# Editing a nanobody against an HPt domain

The target is a histidine-containing phosphotransfer (HPt) domain-containing protein from Lachnospiraceae.

Target sequence: MSELLDKCKAYGADVTGAMERFMDDEELYEMCLEQFADDPGFAGLEKAVGEKQYKEAFEHAHALKGVAGNLGLTPLFEAVCELVEPLRAEDYSNIDAEYARIEEERERLNKLIGR

Starting nanobody, numbered sequentially along the chain: EVQLVESGGGQVETGGSLRLSCQASGSVSSILLTAWFRQRPGKEREFVATIDVNNGKLTYGSSVKGRFTISRDNAKSTVYLQMNSLKPEDTAVYYCYAWTYAGNSWGQGTQVTVSS

All structures and outcomes here are model predictions, and none has been measured in an experiment.

## Trial 1: N54F

Q: What happens when N54, in the nanobody's CDR2, becomes phenylalanine?

A: N54F brings a large predicted loss. The asparagine rests against target P40, whereas the variant cannot be placed reliably on the target. An aromatic ring can often pack well against proline, so this contact does not explain the result. The starting design remains the template, the best so far and the base for the next edit.

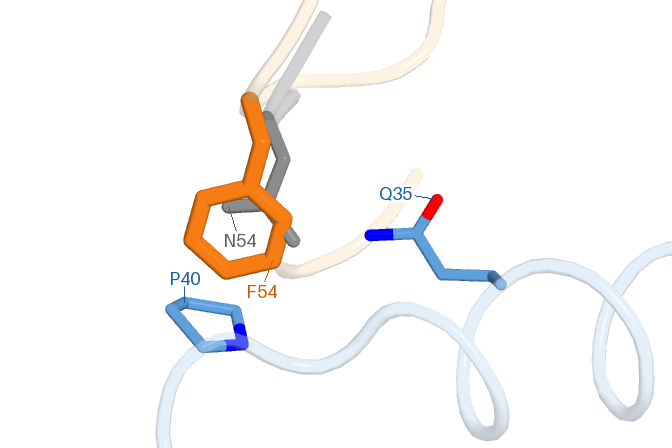
N54F near target Q35 and P40, with the old side chain in gray, the new one in orange and target residues in blue. The close-ups each come from a single predicted structure, whose polar contacts are dashed; some don't hold up in repeat predictions, and the text doesn't count them.

## Trial 2: L32K and Y101R

Q: How does the nanobody fare with positive charges in CDR1 and CDR3?

A: L32K with Y101R is predicted to improve binding. L32 hydrogen-bonds to target Q35 through its backbone. K32 keeps that bond, lies against target Q35 and V67, and forms a salt bridge with D39 in a target loop. Meanwhile, R101 only grazes target A63, G66 and V67, where Y101 had packed against A63 and V67.

Lysine's long, positively charged side chain suits an acidic partner, making the salt bridge a plausible source of the gain, though neither edit is tried alone. Both enter the template.

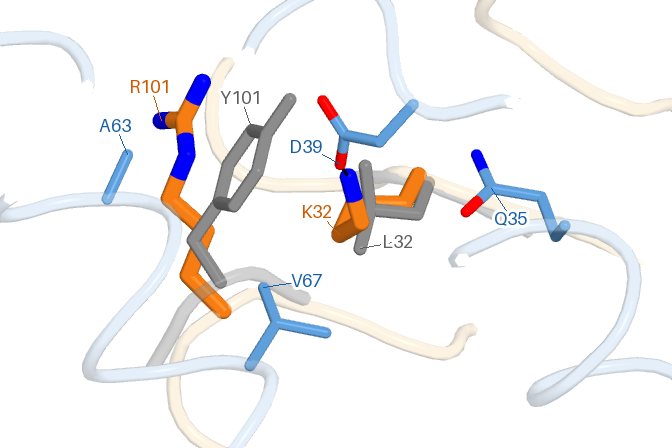
L32K and Y101R with target Q35, D39, A63 and V67.

## Trial 3: W99Y and N104H

Q: What comes of putting tyrosine at 99 and histidine at 104, both in CDR3?

A: Together, W99Y and N104H are predicted to impair binding severely. In the template, W99 nestles among target F22, C32, Q35, V67 and L71 and hydrogen-bonds to N70, while N104 leans on F22. The variant has no dependable binding position. Shrinking the well-packed tryptophan is a likely cause, but this pair cannot separate the two effects. Neither edit is kept.

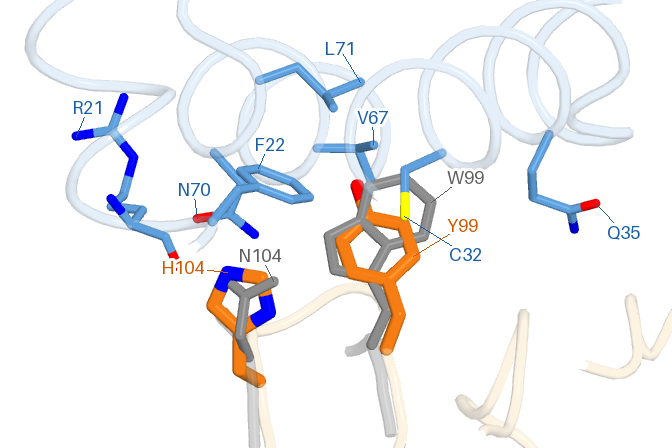
W99Y and N104H with target R21, F22, C32, Q35, V67, N70 and L71.

## Trial 4: W99Y

Q: What does W99Y do by itself?

A: It also gives a large predicted loss, again without a trustworthy placement, so the previous result need not involve N104H. Tyrosine is aromatic but narrower than tryptophan, and its hydrogen-bonding group points elsewhere. In this template it may be unable to cover the target's hydrophobic patch and reach N70 at once. W99 stays.

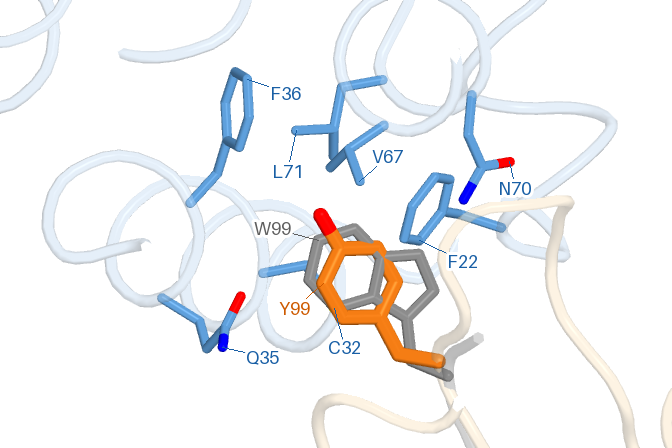
W99Y with target F22, C32, Q35, F36, V67, N70 and L71.

## Trial 5: N54T and N104V

Q: What if asparagines in CDR2 and CDR3 give way to short, branched residues?

A: Predicted binding falls sharply with N54T and N104V. The original side chains touch target P40 and F22, respectively, and the variant finds no convincing fit. Both replacements branch close to the backbone, which can restrict a loop's shape, and valine has no side-chain hydrogen bonding to offer. Either could matter, and both are dropped.

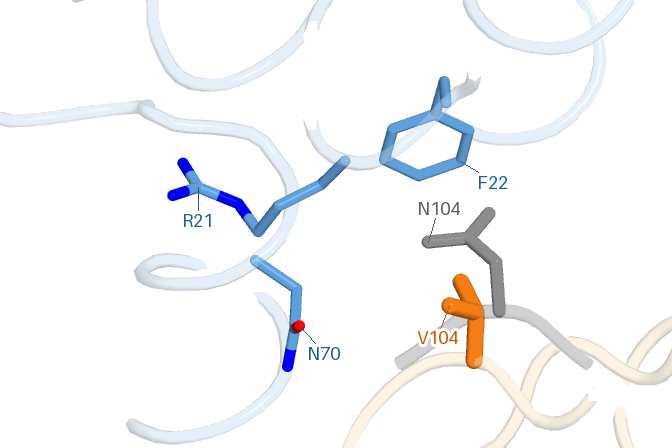
N104V with target R21, F22 and N70.

## Trial 6: D52Y and W99V

Q: How does a larger residue in CDR2 combine with a smaller one in CDR3?

A: D52Y with W99V produces a large predicted loss, and the template stands. Nanobody D52 only brushes target Q35, while W99 covers the patch around target F22, C32, V67 and L71. Valine would probably leave much of that surface bare. With no reliable model of the complex, though, the share due to D52Y is unknown.

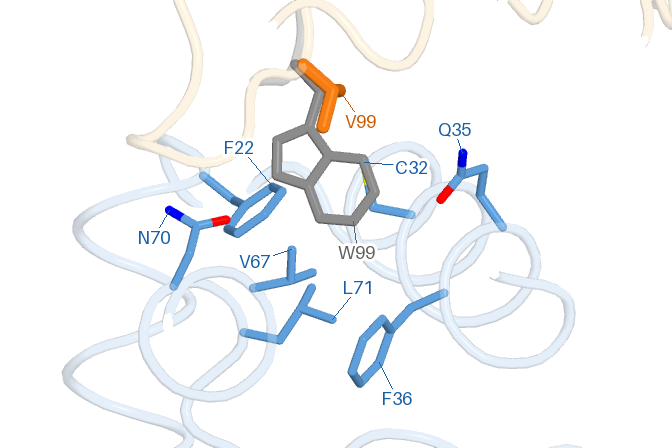
W99V, with the variant laid onto the earlier design's pose, beside target F22, C32, Q35, F36, V67, N70 and L71.

## Trial 7: L33V and Y97S

Q: What follows from trimming L33 in CDR1 and Y97 in CDR3?

A: L33V and Y97S are predicted to impair binding greatly. In the template, L33 has no lasting contact with the target, but Y97 lies against L28 on a target helix. Serine is too small and polar to offer similar packing, which may be why the variant's placement is uncertain. L33V could also contribute, and neither edit is carried forward.

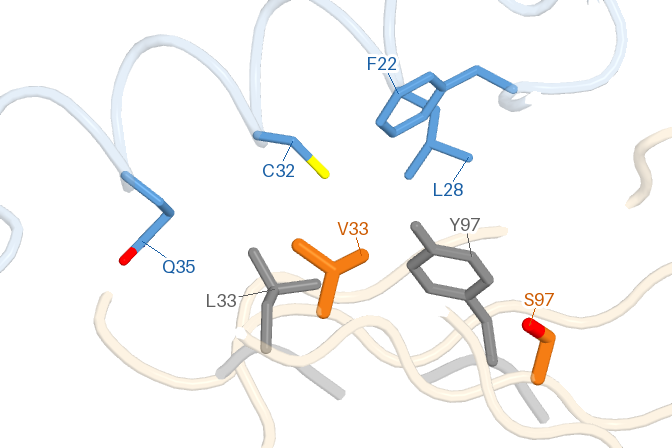
L33V and Y97S with target F22, L28, C32 and Q35.

## Trial 8: L33H and D52A

Q: How do histidine at 33 in CDR1 and alanine at 52 in CDR2 perform?

A: The predicted loss from L33H and D52A is large, so both are set aside. The variant settles into no clear position, even though L33 makes no consistent target contact and D52 merely skims target Q35. These contacts do not explain the outcome. One or both residues may help shape the nanobody's own loops.

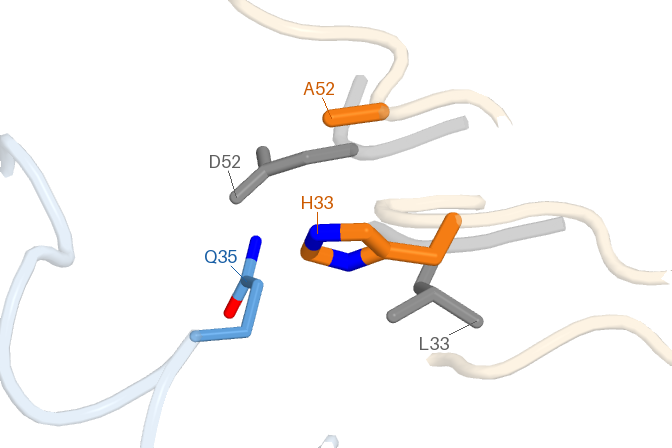
L33H and D52A, with the variant laid onto the earlier design's pose, near target Q35.

## Trial 9: D52L

Q: What happens when leucine alone replaces the CDR2 aspartate?

A: D52L leads to a large predicted loss and is not kept. L52 actually packs against target Q35, which D52 hardly reaches, so closer contact is no guarantee of a better design. Leucine resembles aspartate in shape but lacks its charge and hydrogen-bond acceptors. A polar group may be needed here, beside the glutamine's amide or within CDR2 itself.

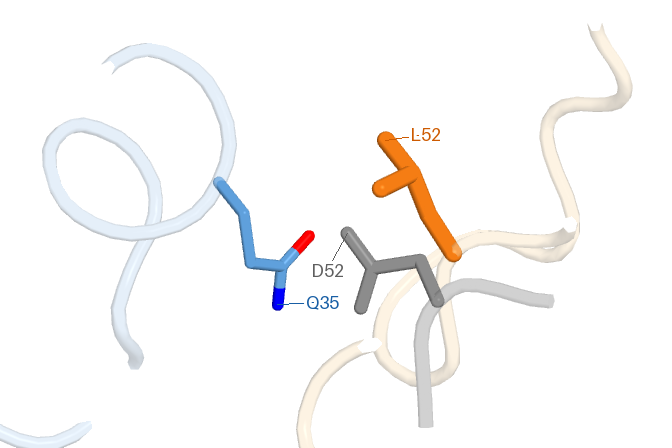
D52L beside target Q35.

## Trial 10: Y97W and G103F

Q: What is the effect of two bulkier aromatic residues in CDR3?

A: Y97W with G103F is predicted to impair binding. W97 keeps the contact with target L28 and extends to C32, while F103, like the glycine before it, only grazes target N70.

Nearby contacts shift. Nanobody R101 hydrogen-bonds to target Q35 and takes over the D39 salt bridge from K32. K32 also loses target V67, and N54 leaves target P40. The added bulk may nudge the loops into a less favorable arrangement, though neither edit is isolated. The template is unchanged.

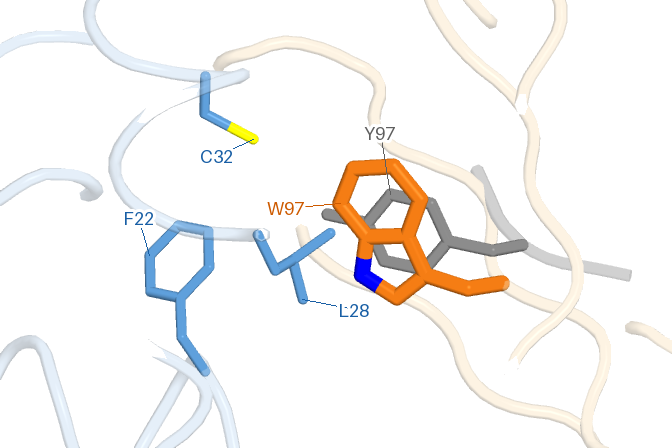
Y97W with target F22, L28 and C32.

## Trial 11: Y97L and W99Y

Q: What does leucine at 97 do alongside tyrosine at 99?

A: Y97L and W99Y give a steep predicted loss, with no credible bound arrangement. They shrink the CDR3 side chains that cover target L28 and the patch around F22 and C32. Since W99Y alone already causes a large predicted loss in this template, we learn little about leucine beyond its failure to compensate. Both edits are discarded.

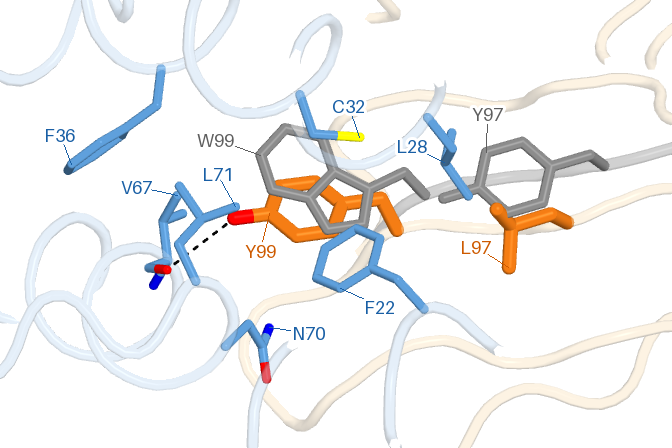
W99Y and Y97L with target F22, L28, C32, F36, V67, N70 and L71.

## Trial 12: A102S

Q: What does adding a hydroxyl at position 102 in CDR3 do?

A: A102S leaves predicted binding about the same. Neither alanine nor serine holds a contact with the target in this template, so the hydroxyl apparently has no partner there. The template keeps A102.

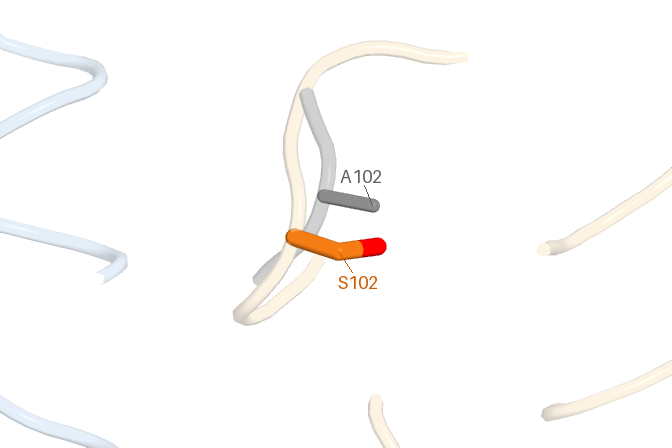
A102S, with no target residue close enough to be drawn.

## Trial 13: N54Y

Q: How does tyrosine fare at position 54 in CDR2?

A: N54Y makes little difference to predicted binding, and N54 stays. Tyrosine lies against target P40, as asparagine does. Ring size alone therefore seems unlikely to explain the N54F result. The hydroxyl may help, but the template has also changed since that trial, and the contacts do not settle the matter.

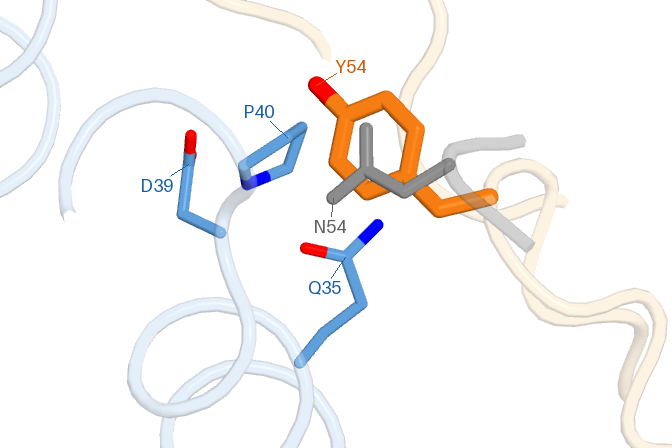
N54Y with target Q35, D39 and P40.

## Trial 14: Y97D and G103Q

Q: What if CDR3 takes an aspartate at 97 and a glutamine at 103?

A: Y97D with G103Q is predicted to impair binding heavily, and the pair is rejected. No reliable complex emerges. Y97 packs against hydrophobic target L28, an unpromising neighbor for a short, charged aspartate. G103 is only in passing contact with target N70, but replacing a flexible glycine could matter too.

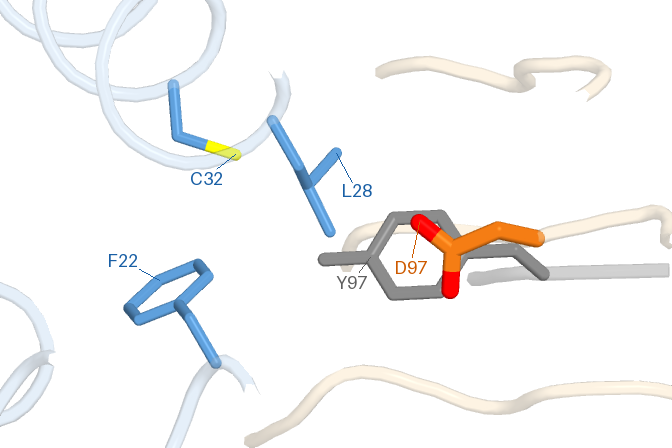
Y97D with target F22, L28 and C32.

## Trial 15: N54G and G103D

Q: What happens when CDR2 gains a glycine and CDR3 loses one?

A: With N54G and G103D, predicted binding is roughly unchanged. G54 gives up the contact with target P40, and D103 still only brushes target N70. Nanobody K32 loses its D39 salt bridge and its packing against target Q35 and V67. In exchange, D52 and R101 hydrogen-bond to target Q35, and framework F37 meets target D25.

These shifts may offset one another, suggesting that neither the P40 contact nor the salt bridge is indispensable. The template stays as it is.

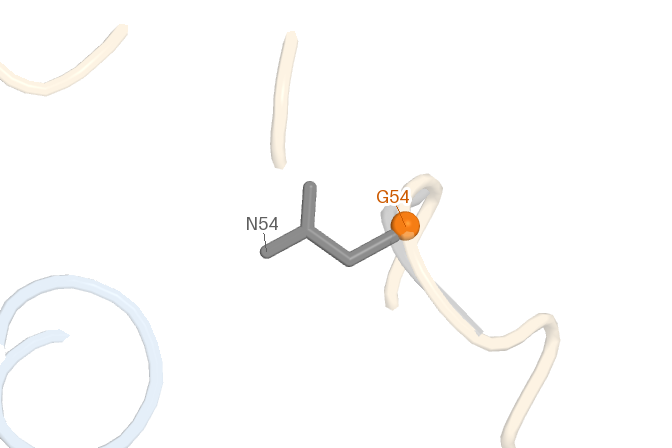
N54G, with the old binder laid onto the new pose and no target residue close enough to be drawn.

## Trial 16: W99Y and R101G

Q: What does tyrosine at 99 do when paired with glycine at 101?

A: W99Y with R101G yields a predicted gain. Y99 keeps tryptophan's packing against target F22 and C32, but gives up Q35, V67, L71 and the hydrogen bond to N70. G101 now bonds to target N70 through its backbone, where R101 only skimmed A63, G66 and V67.

Elsewhere, nanobody A102 settles against target G66, D52 hydrogen-bonds to target Q35, and F37 reaches target D25. K32 loses target V67, and N54 loses target P40.

W99Y is a large predicted loss with arginine at 101, so its effect depends on this neighbor. Glycine's flexibility and small size may let CDR3 approach the target helix and replace the lost N70 bond. R101G is not tried alone, so whether tyrosine itself helps is unknown. Both edits join the template.

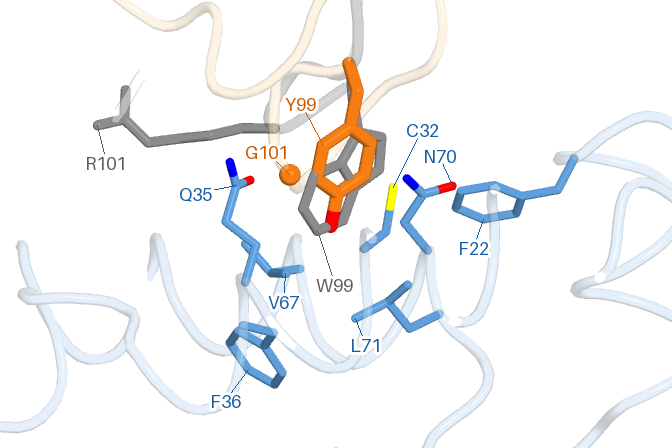
W99Y and R101G with target F22, C32, Q35, F36, V67, N70 and L71.

## Trial 17: N104H

Q: How does histidine at 104 fare in the new template?

A: N104H is predicted to improve binding and is carried forward. Like asparagine, H104 packs against target F22 and hydrogen-bonds to N70, and it also reaches target R21. Histidine's ring plausibly adds packing surface while preserving the polar interaction.

The interface adjusts as well: nanobody L33 meets target L28, and F37 moves from target D25 and L28 to M23. The earlier loss with W99Y concealed what this edit could do in another setting.

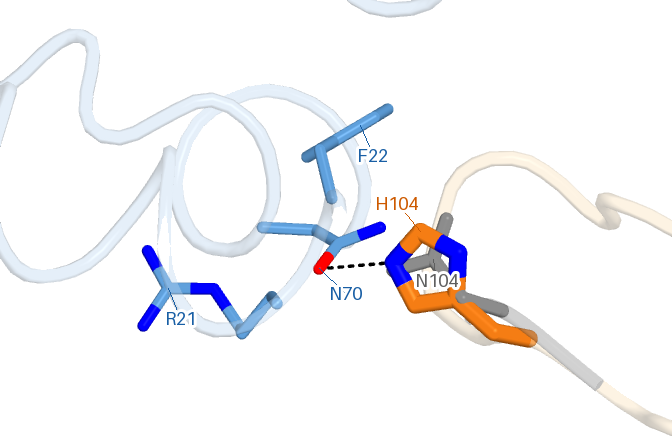
N104H with target R21, F22 and N70.

## Trial 18: A102R

Q: What does arginine do at position 102 in CDR3?

A: A102R causes a large predicted loss, and alanine stays. R102 keeps the contact with target G66 and adds a hydrogen bond to the backbone of target H62. Nanobody H104 gains a bond to the backbone of target R21.

However, nanobody K32 trades its backbone hydrogen bond to target Q35 for packing, L33 leaves target L28, and F37 shifts from target M23 back to L28. A long side chain at this close approach may displace the nanobody, costing more than the new bonds repay.

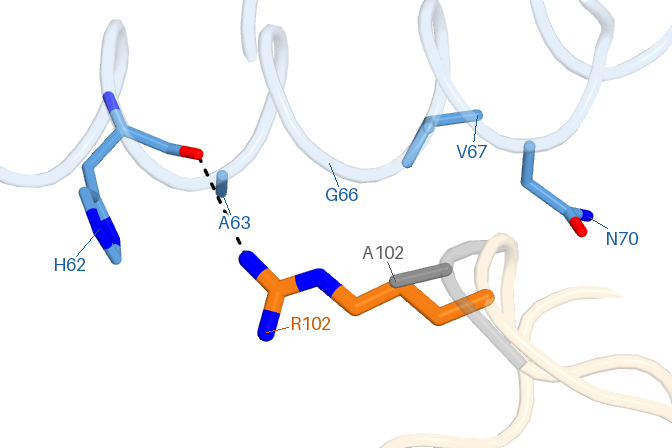
A102R with target H62, A63, G66, V67 and N70.

## The resulting design

The best design overall is the template from trial 17, which differs from the start by L32K, W99Y, Y101G and N104H. It shows a large predicted gain over the starting nanobody, and its interface is modelled with confidence.

Final sequence: EVQLVESGGGQVETGGSLRLSCQASGSVSSIKLTAWFRQRPGKEREFVATIDVNNGKLTYGSSVKGRFTISRDNAKSTVYLQMNSLKPEDTAVYYCYAYTGAGHSWGQGTQVTVSS

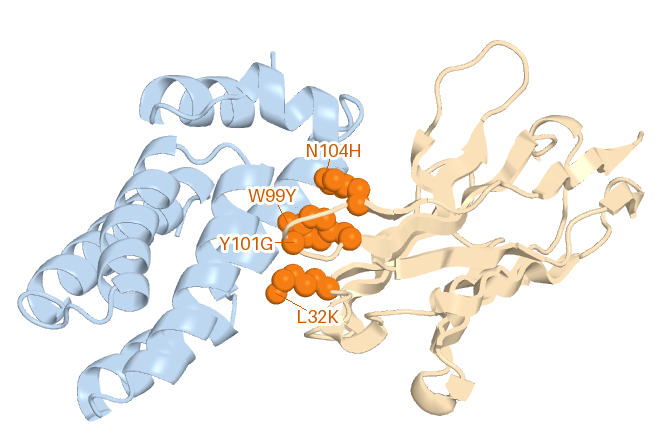
The whole final complex, with the target in pale blue, the nanobody in pale orange and the side chains that differ from the start as orange spheres.

## What this target wants from a binder

The predictions favor aromatic CDR3 side chains against the target's hydrophobic helix surfaces: nanobody Y97 on target L28, and Y99 on target F22 and C32. Tyrosine at 99 is favored only with glycine at 101, whose backbone bonds to target N70. Beside it, a small residue such as A102 suits target G66, and H104 combines packing against target R21 and F22 with a hydrogen bond to N70.

On the polar side, they favor nanobody D52 and the backbone of K32 as hydrogen-bond partners for target Q35, with the lysine's charge paired to target D39. Other nanobody contacts complete the modelled interface, mostly without having been varied: L33 on target L28, T50 and T59 on M31, and framework residues F37 and W106 on M23 and F47 on E27.

The predictions disfavor leucine at 52, arginine at 102, tyrosine at 99 while arginine occupies 101, and phenylalanine at 54, although tyrosine is tolerated there. Replacing L33 or Y97 also looks risky, but that evidence comes only from paired edits. Overall, they favor a closely fitting CDR3 with polar partners for target Q35 and N70 over added bulk.